The target is a DUF2188 domain-containing protein from Bacillales, and the sequence used here may be one domain of it.

Target sequence: MPWNERNYPPSMKHLLSDVRTKAIEIANALLEEGMEEGRAIAIATAQAKKWHEEHFPDYPGPEHVLHVVPAGEDWAVTAEGREHPLMTAPTKQEAVQYAQQRKASVGADIVIHRQDGTIQSRRTT

The binder is a helical minibinder of 92 residues, which starts as: SEEDMTPAEKEEMLRLKLLFFDSMADLGIGLQLSDSKSPAIKRRGYAIIRRIAIIQLALLKGLSKSKNPKDRAFYKWFAKIMRREKRKVDAQ

Backbone model:
């Protein structure tokens, strides 16, 4: 079954849009070659992330401060100093929860922005 | 409290989803390694798949309670796949 930007596996929902587009492309090619759908999803996800890392280098920087920012119609979590977001989501709540899980894992501070880009709050460890 | 389950359930569902999302690439790596002709590399692939399958099956148990029908169907389907993959790896 071919995937597209309007109908993709739930596991791809929070990928960066560029990564998701590439993952869909790879998954569909694998399916056309006869690969089982579950394997195609997993392998395409791994390959798309590797492709993105090779073509879009991030600023080196600690994940000490995470920003929850508006990103067009979506929301994103970015690490301070990195060029590309760690993730995107359709709602602020989803982005905040991602940042909170990262905070629990790596001890990051979280800066939450309003829709207009101004800072709403900061949560420290 | 357990009486506050609807908002807490929504937060837990999102946590499970994000953890499952993060694990998918690792599963892909394991699957690719498991196709290697090198016995050492193949064994590394099996070890990854086994570890990820345990994690994902636990996550999918909760995710299969999703109130979104398409998501629920996907998670239940993927759990069947991962139970099969774990049995295959455990038999190695």
């Amino acid at each position: 079954m071919p995937w597209n930007e309007r109908n993709y596996p739930p596991s791809m929902k929070h990928l960066l849009s560029d990564v998701r587009t590439k993952a869909i492309e790879i998954a569909n090619a694998l399916l056309e070659e006869g690969m089982e759908e579950g394997r195609a999803i997993a392998i395409a996800t791994a390959q798309a992330k590797k492709w993105h890392e090779e073509h879009f280098p991030d600023y080196p920087g600690p994940e000490h401060v995470l920003h929850v920012v508006p990103a067009g119609e979506d929301w994103a979590v970015t690490a301070e100093g990195r060029e590309h977001p760690l993730m995107t989501a359709p709602t602020k709540q989803e982005a905040v929860q991602y940042a909170q899980q990262r905070k629990a894992s790596v001890g990051a501070d979280i800066v939450i922005h309003r829709q207009d880009g101004t800072i709403q709050s900061r949560r420290t460890t | 409290s357990e009486e506050d389950m609807t908002p807490a359930e929504k937060e837990e569902m999102l946590r499970l989803k994000l953890l499952f999302f993060d694990s998918m690439a690792d599963l892909g790596i394991g699957l690719q390694l498991s196709d290697s002709k090198s016995p050492a590399i193949k064994r590394r692939g099996y070890a990854i798949i086994r570890r990820i399958a345990i994690i994902q099956l636990a996550l999918l148990k909760g995710l299969s309670k999703s109130k979104n029908p398409k998501d629920r169907a996907f998670y239940k389907w993927f759990a069947k796949i991962m139970r099969r993959e774990k049995r295959k790896v455990d038999a190695q």

The site on the target has three parts. One runs from N7 to L15 and includes two prolines, K13 and H14. Another, from E36 to K49, is mostly helix, with small G38, A42 and A46 set among I41, I43 and charged residues such as R39. The third is a helical stretch from Q93 to Q101. The binder meets this site with its helices 1 and 3.

Each step mutates the best binder so far, called the parent, and is compared with it. Every structure and outcome here reflects a computed prediction of the interface rather than a laboratory measurement.

## Step 1: L18Y

The mutation L18Y, in helix 1, ranks far lower than the parent. The leucine rests against target H14 and Q97, while the tyrosine variant cannot be placed on the target with confidence. A long, rigid ring may not fit where the smaller aliphatic side chain does.

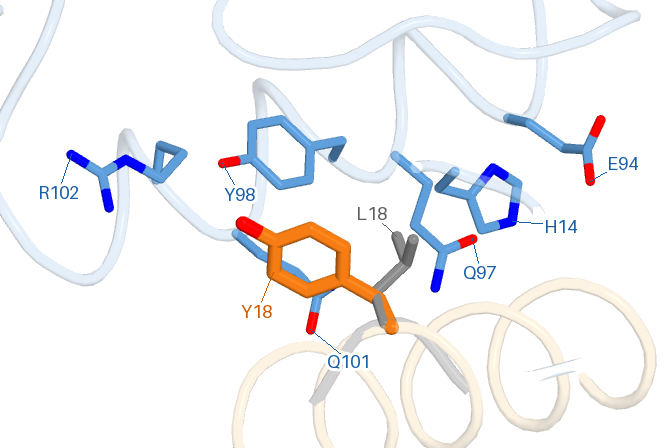
L18Y overlaid near target H14, Q97 and Y98, with the old side chain gray, the new one orange and target residues blue. Throughout, dashed lines are the polar contacts of just the one model drawn; the description keeps to bonds found in a majority of the models.

## Step 2: I29V

I29V, also in helix 1, comes out far behind in the prediction. I29 only grazes target A46, yet shortening it by one carbon leaves no reliable model of the complex. That contact does not explain so large an effect, though the isoleucine might support the binder's own fold.

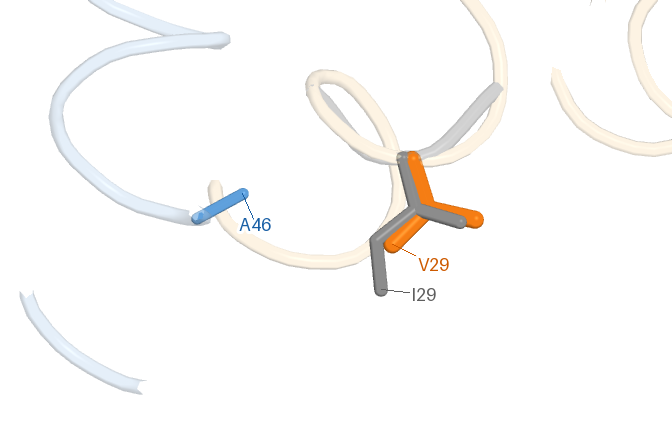
I29V overlaid on the parent's pose beside target A46.

## Step 3: L14H

L14H is expected to hurt a great deal. Early in helix 1, the binder's leucine lies against target E94, and with histidine there the binding arrangement becomes uncertain. A polar imidazole may be a poor replacement for a side chain that can cover the carbon stem of a glutamate.

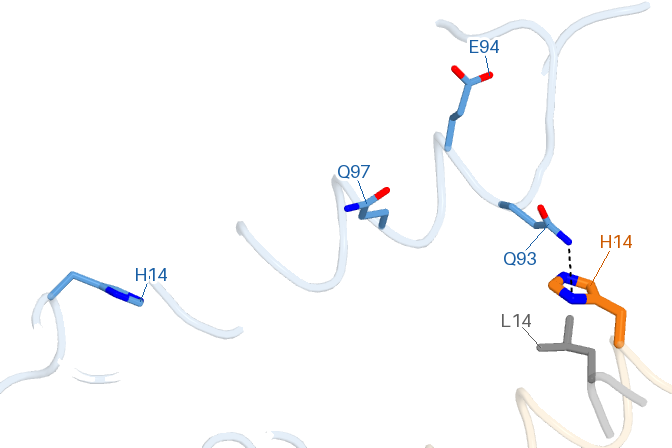
L14H with target H14, Q93, E94 and Q97.

## Step 4: R15L and G28Y

Together, R15L and G28Y in helix 1 rank far lower. Binder R15 has no consistent partner on the target, while G28 brushes target A42, I43 and A46. The variant finds no convincing placement. Glycine lets helices approach closely, so a tyrosine could wedge them apart, but the two mutations are not tested separately.

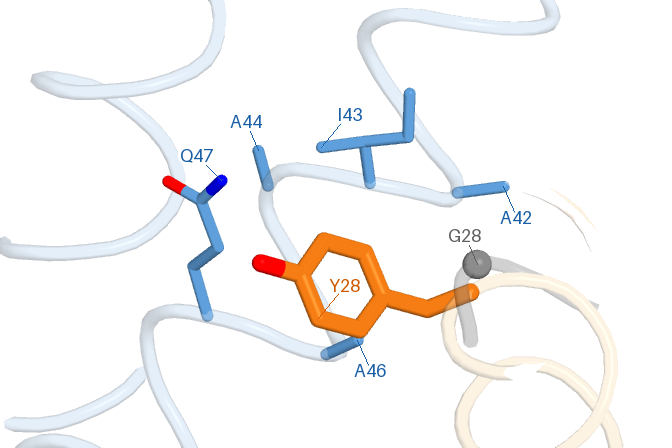
G28Y superimposed near target A42, I43 and A46.

## Step 5: M24Y and A25K

The helix 1 pair M24Y and A25K falls far behind the parent. M24 nestles among target I41, A42 and T45, and A25 meets target A46. After the change, the prediction no longer settles on a complex. Both new side chains are larger, and either might crowd the target helix.

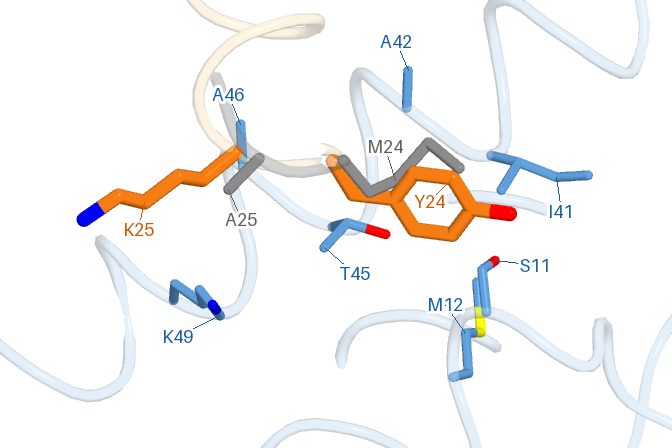
M24Y and A25K overlaid near target I41, A42, T45 and A46.

## Step 6: F78N

F78N, in helix 3, is expected to hurt badly. F78 covers target G38, where the lack of a side chain exposes backbone for a flat ring to lie on. The variant has no dependable docked position, perhaps because asparagine is too short and polar to cover that patch.

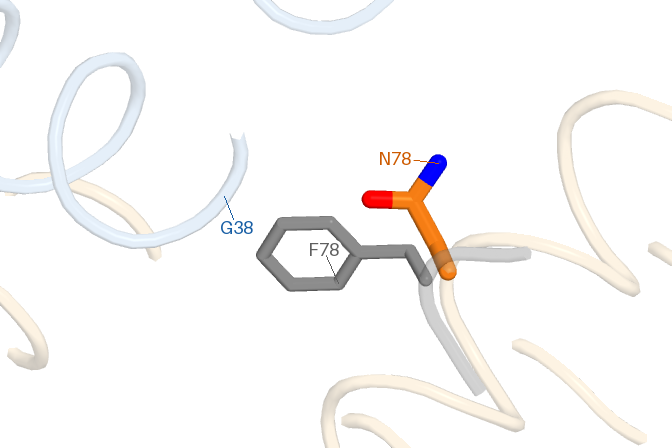
F78N laid onto the parent's pose at target G38.

## Step 7: A25R and I81Y

Combining A25R with I81Y ranks much lower. A25 in helix 1 sits against target A46, and I81 in helix 3 lightly touches target E36 and G38. The variant's placement is unresolved. Both designs with a long, positive residue at binder position 25 fare poorly, which hints at limited room, but each carries a second mutation.

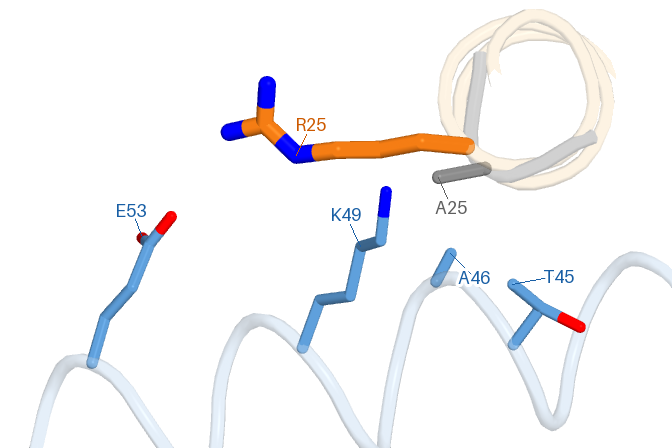
A25R overlaid near target T45, A46, K49 and E53.

## Step 8: L31F

L31F, in helix 1, comes out ahead in the prediction and is carried forward as the new parent. The leucine contacts target R39 and I43, and phenylalanine keeps both while also reaching target A42. Its broader face probably fills this part of the surface better, including the carbon chain of the arginine.

Elsewhere, binder E85 gains a salt bridge to target R39, and binder L18 loses contact with target H14. A single mutation can shift contacts some distance away.

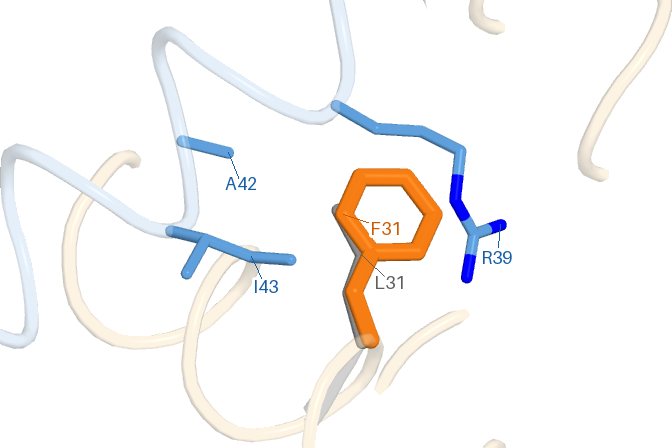
L31F with target R39, A42 and I43.

## Step 9: M24W

M24W ranks far below the new parent. Methionine still fits among target I41, A42 and T45, whereas tryptophan yields no trustworthy complex. A slender, flexible chain can bend to follow this surface in a way that a rigid double ring presumably cannot.

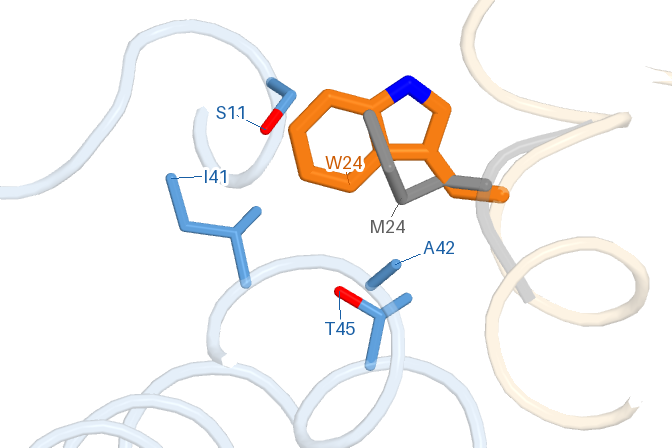
M24W superimposed near target S11, I41, A42 and T45.

## Step 10: L18T

L18T is expected to hurt severely. In this parent, L18 leans on target Y98 and Q101, and with threonine the binder's position is in doubt. Threonine is shorter, more polar and less suited to a helix. Taken with step 1, this suggests a preference for a medium-sized nonpolar side chain.

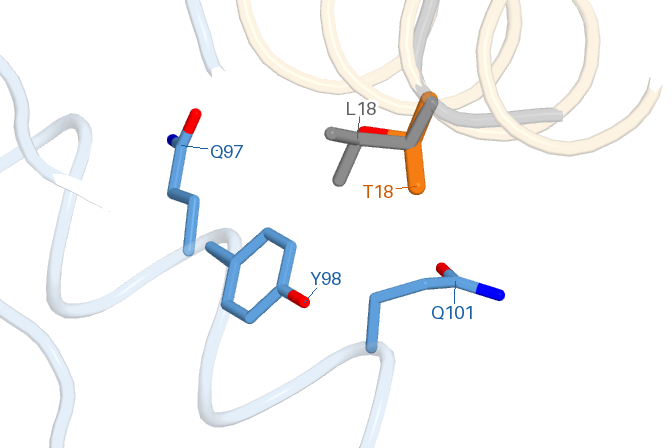
L18T overlaid near target Q97, Y98 and Q101.

## Step 11: F21Y

F21Y, in helix 1, ranks about level with the parent and is not kept. Phenylalanine touches target P10, S11 and H14, and tyrosine retains S11 and H14. Binder D71 also picks up a salt bridge to target K13. The added hydroxyl appears to be tolerated without any net benefit.

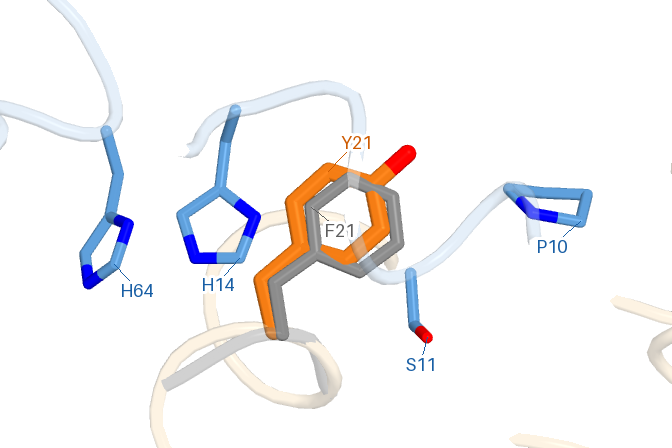
F21Y near target P10, S11 and H14, with the parent laid onto the new pose.

## Step 12: F78L

With F78L, the design comes out far behind. The ring over target G38 is gone, and no clear binding arrangement emerges. Since nonpolar leucine fares poorly, as asparagine does, hydrophobicity alone seems insufficient here. The reach or flatness of the ring probably matters.

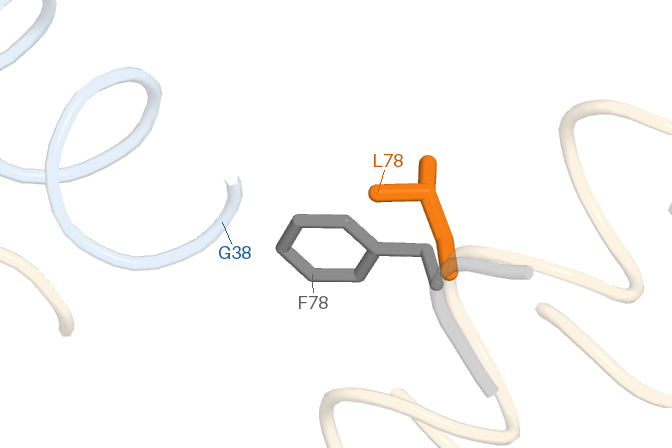
F78L superimposed beside target G38.

## Step 13: M24L and R84N

M24L with R84N ranks far lower. The parent has M24 against target I41, A42 and T45, and a salt bridge from R84 in helix 3 to target E36. The variant cannot be positioned reliably. Branched leucine may fit less well, and neutral asparagine cannot form that bridge, so either or both could be responsible.

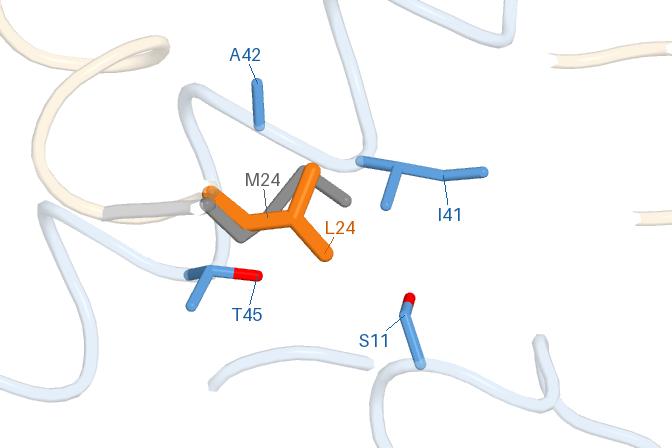
M24L overlaid near target S11, I41, A42 and T45.

## Step 14: F31Y

F31Y is expected to hurt greatly. F31 lies across target R39, A42 and I43, and adding a hydroxyl leaves the complex poorly defined. That polar group may clash or be buried without a partner. The same substitution is neutral at binder position 21, which shows how much the surroundings matter.

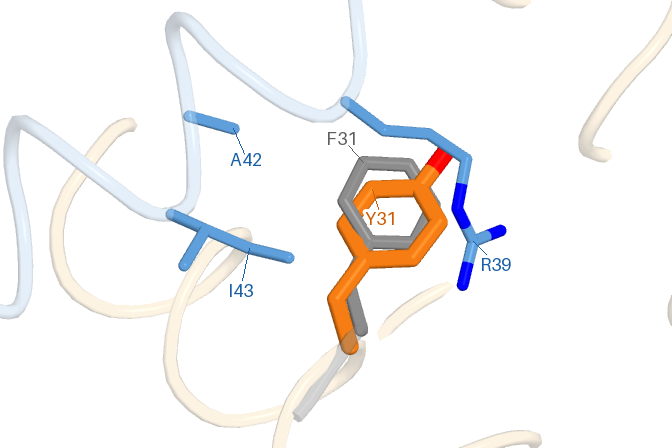
F31Y laid onto the parent's pose near target R39, A42 and I43.

## Step 15: F74L

F74L, in helix 3, ranks much lower. F74 rests on target P9, P10 and S11, while the leucine variant has no secure placement. Aromatic rings stack well on prolines, and a smaller branched side chain probably cannot reproduce that fit.

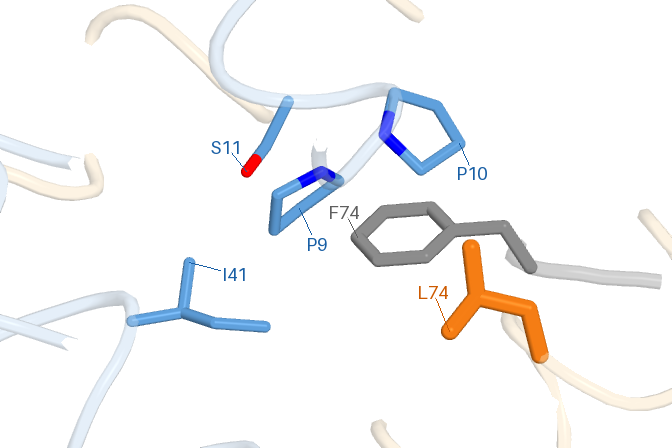
F74L with target P9, P10, S11 and I41.

## Step 16: F74S

F74S falls far behind in the prediction. Serine removes nearly all the bulk that meets target P9, P10 and S11, and the binder's location becomes unclear. A small polar side chain would likely leave the prolines uncovered.

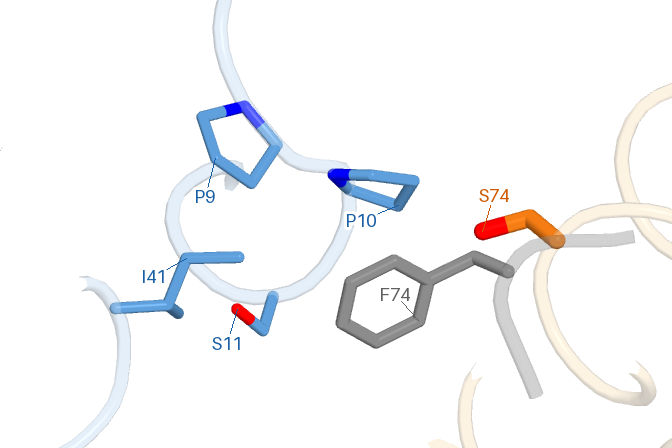
F74S beside target P9, P10, S11 and I41.

## Step 17: F74D

F74D also ranks far lower. The ring on the target's prolines is lost again, and no credible complex results. Burying a charge there could add a penalty, but nonpolar, polar and charged replacements all do poorly, so the simplest inference is that the ring itself is needed.

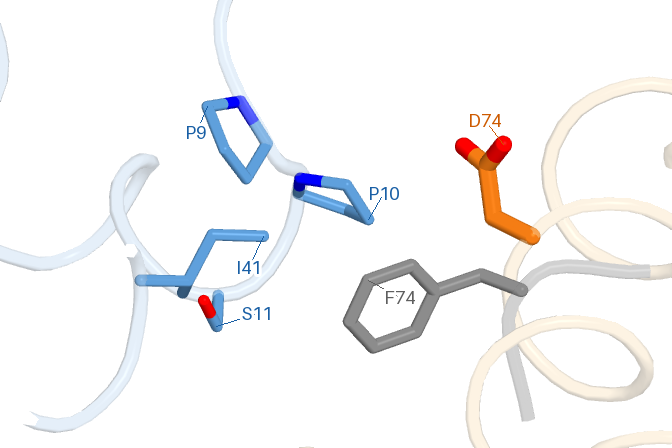
F74D near target P9, P10, S11 and I41.

## Step 18: K17E

K17E, in helix 1, comes out far ahead and becomes the parent. K17 has no lasting contact with the target, and in the starting design it lies near the like-charged target K13. Glutamate forms a salt bridge with K13 and a hydrogen bond to target H14. Reversing the charge plausibly turns a repulsion into an attraction.

Binder L18 also regains its contact with target H14, and binder D71 forms its own salt bridge to target K13, so that lysine has acidic partners from both helices.

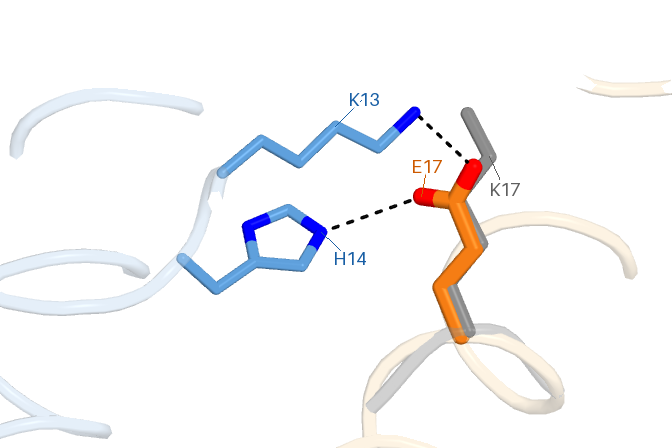
K17E with target K13 and H14, with the earlier binder laid onto the new pose.

## Step 19: L19E and F21L

L19E and F21L, both in helix 1, together rank higher and are kept. In this parent, F21 only skims target S11 and A104, whereas leucine settles against target H14 and L15. L19 makes no regular contact, and its glutamate replacement just reaches target Q101. Elsewhere, binder L14 gains contact with target H14, while binder A25 loses its packing against target A46.

The smaller leucine may let helix 1 sit more snugly by the target loop, but neither mutation is tested alone, so the gain belongs to the pair.

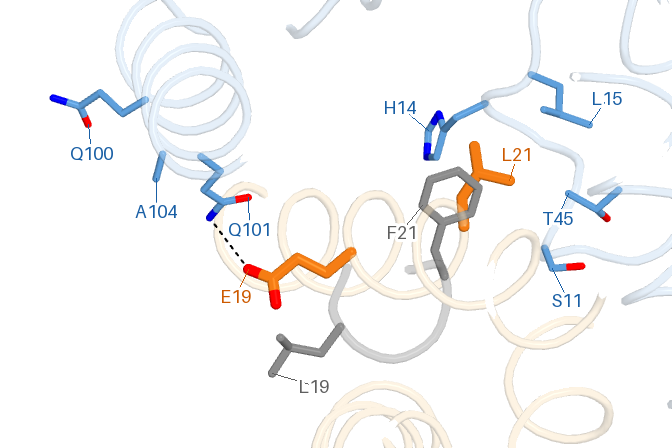
F21L and L19E with target S11, H14, L15, Q101 and A104.

## The resulting design

The best design overall carries K17E, L19E, F21L and L31F. It ranks far higher than the start, and its interface is predicted with confidence.

Final sequence: SEEDMTPAEKEEMLRLELEFLDSMADLGIGFQLSDSKSPAIKRRGYAIIRRIAIIQLALLKGLSKSKNPKDRAFYKWFAKIMRREKRKVDAQ

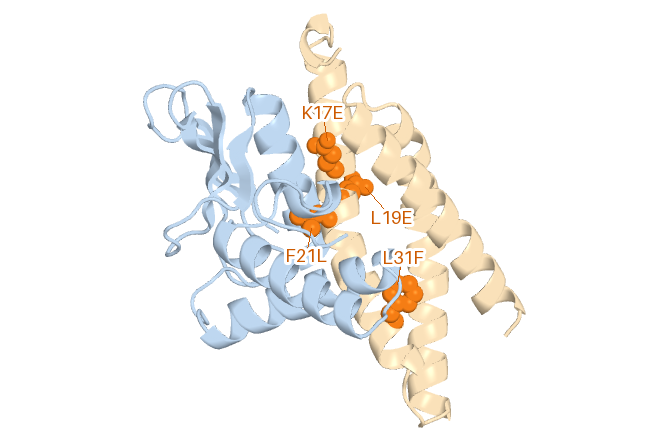
The whole final complex, with the target pale blue, the binder pale orange and side chains that differ from the start as orange spheres.

## What this target wants from a binder

The predictions favor closely fitted nonpolar side chains along the target helix that carries G38 and A42. Flexible methionine suits binder position 24, where tryptophan is expected to hurt. At 31, phenylalanine ranks above both leucine and tyrosine. Helix 3 supplies aromatic rings, with F74 on the target's prolines and F78 over target G38, and even leucine is a poor substitute for either. Binder W77 packs beside them, though it is never varied.

Around target H14, the favored design has leucines at binder positions 14, 18 and 21, the last supported only in combination with E19. Complementary charges surround this packing. The clearest case is an acid at binder position 17 facing target K13. The model also pairs binder D71 with target K13, binder D35 with target R39, and binder R84 with target E36.

The predictions argue against lysine at binder position 17, histidine at 14, tyrosine or threonine at 18, and trimming I29 to valine. Bulky residues at 25 and 28 also look risky, although that evidence comes only from paired mutations.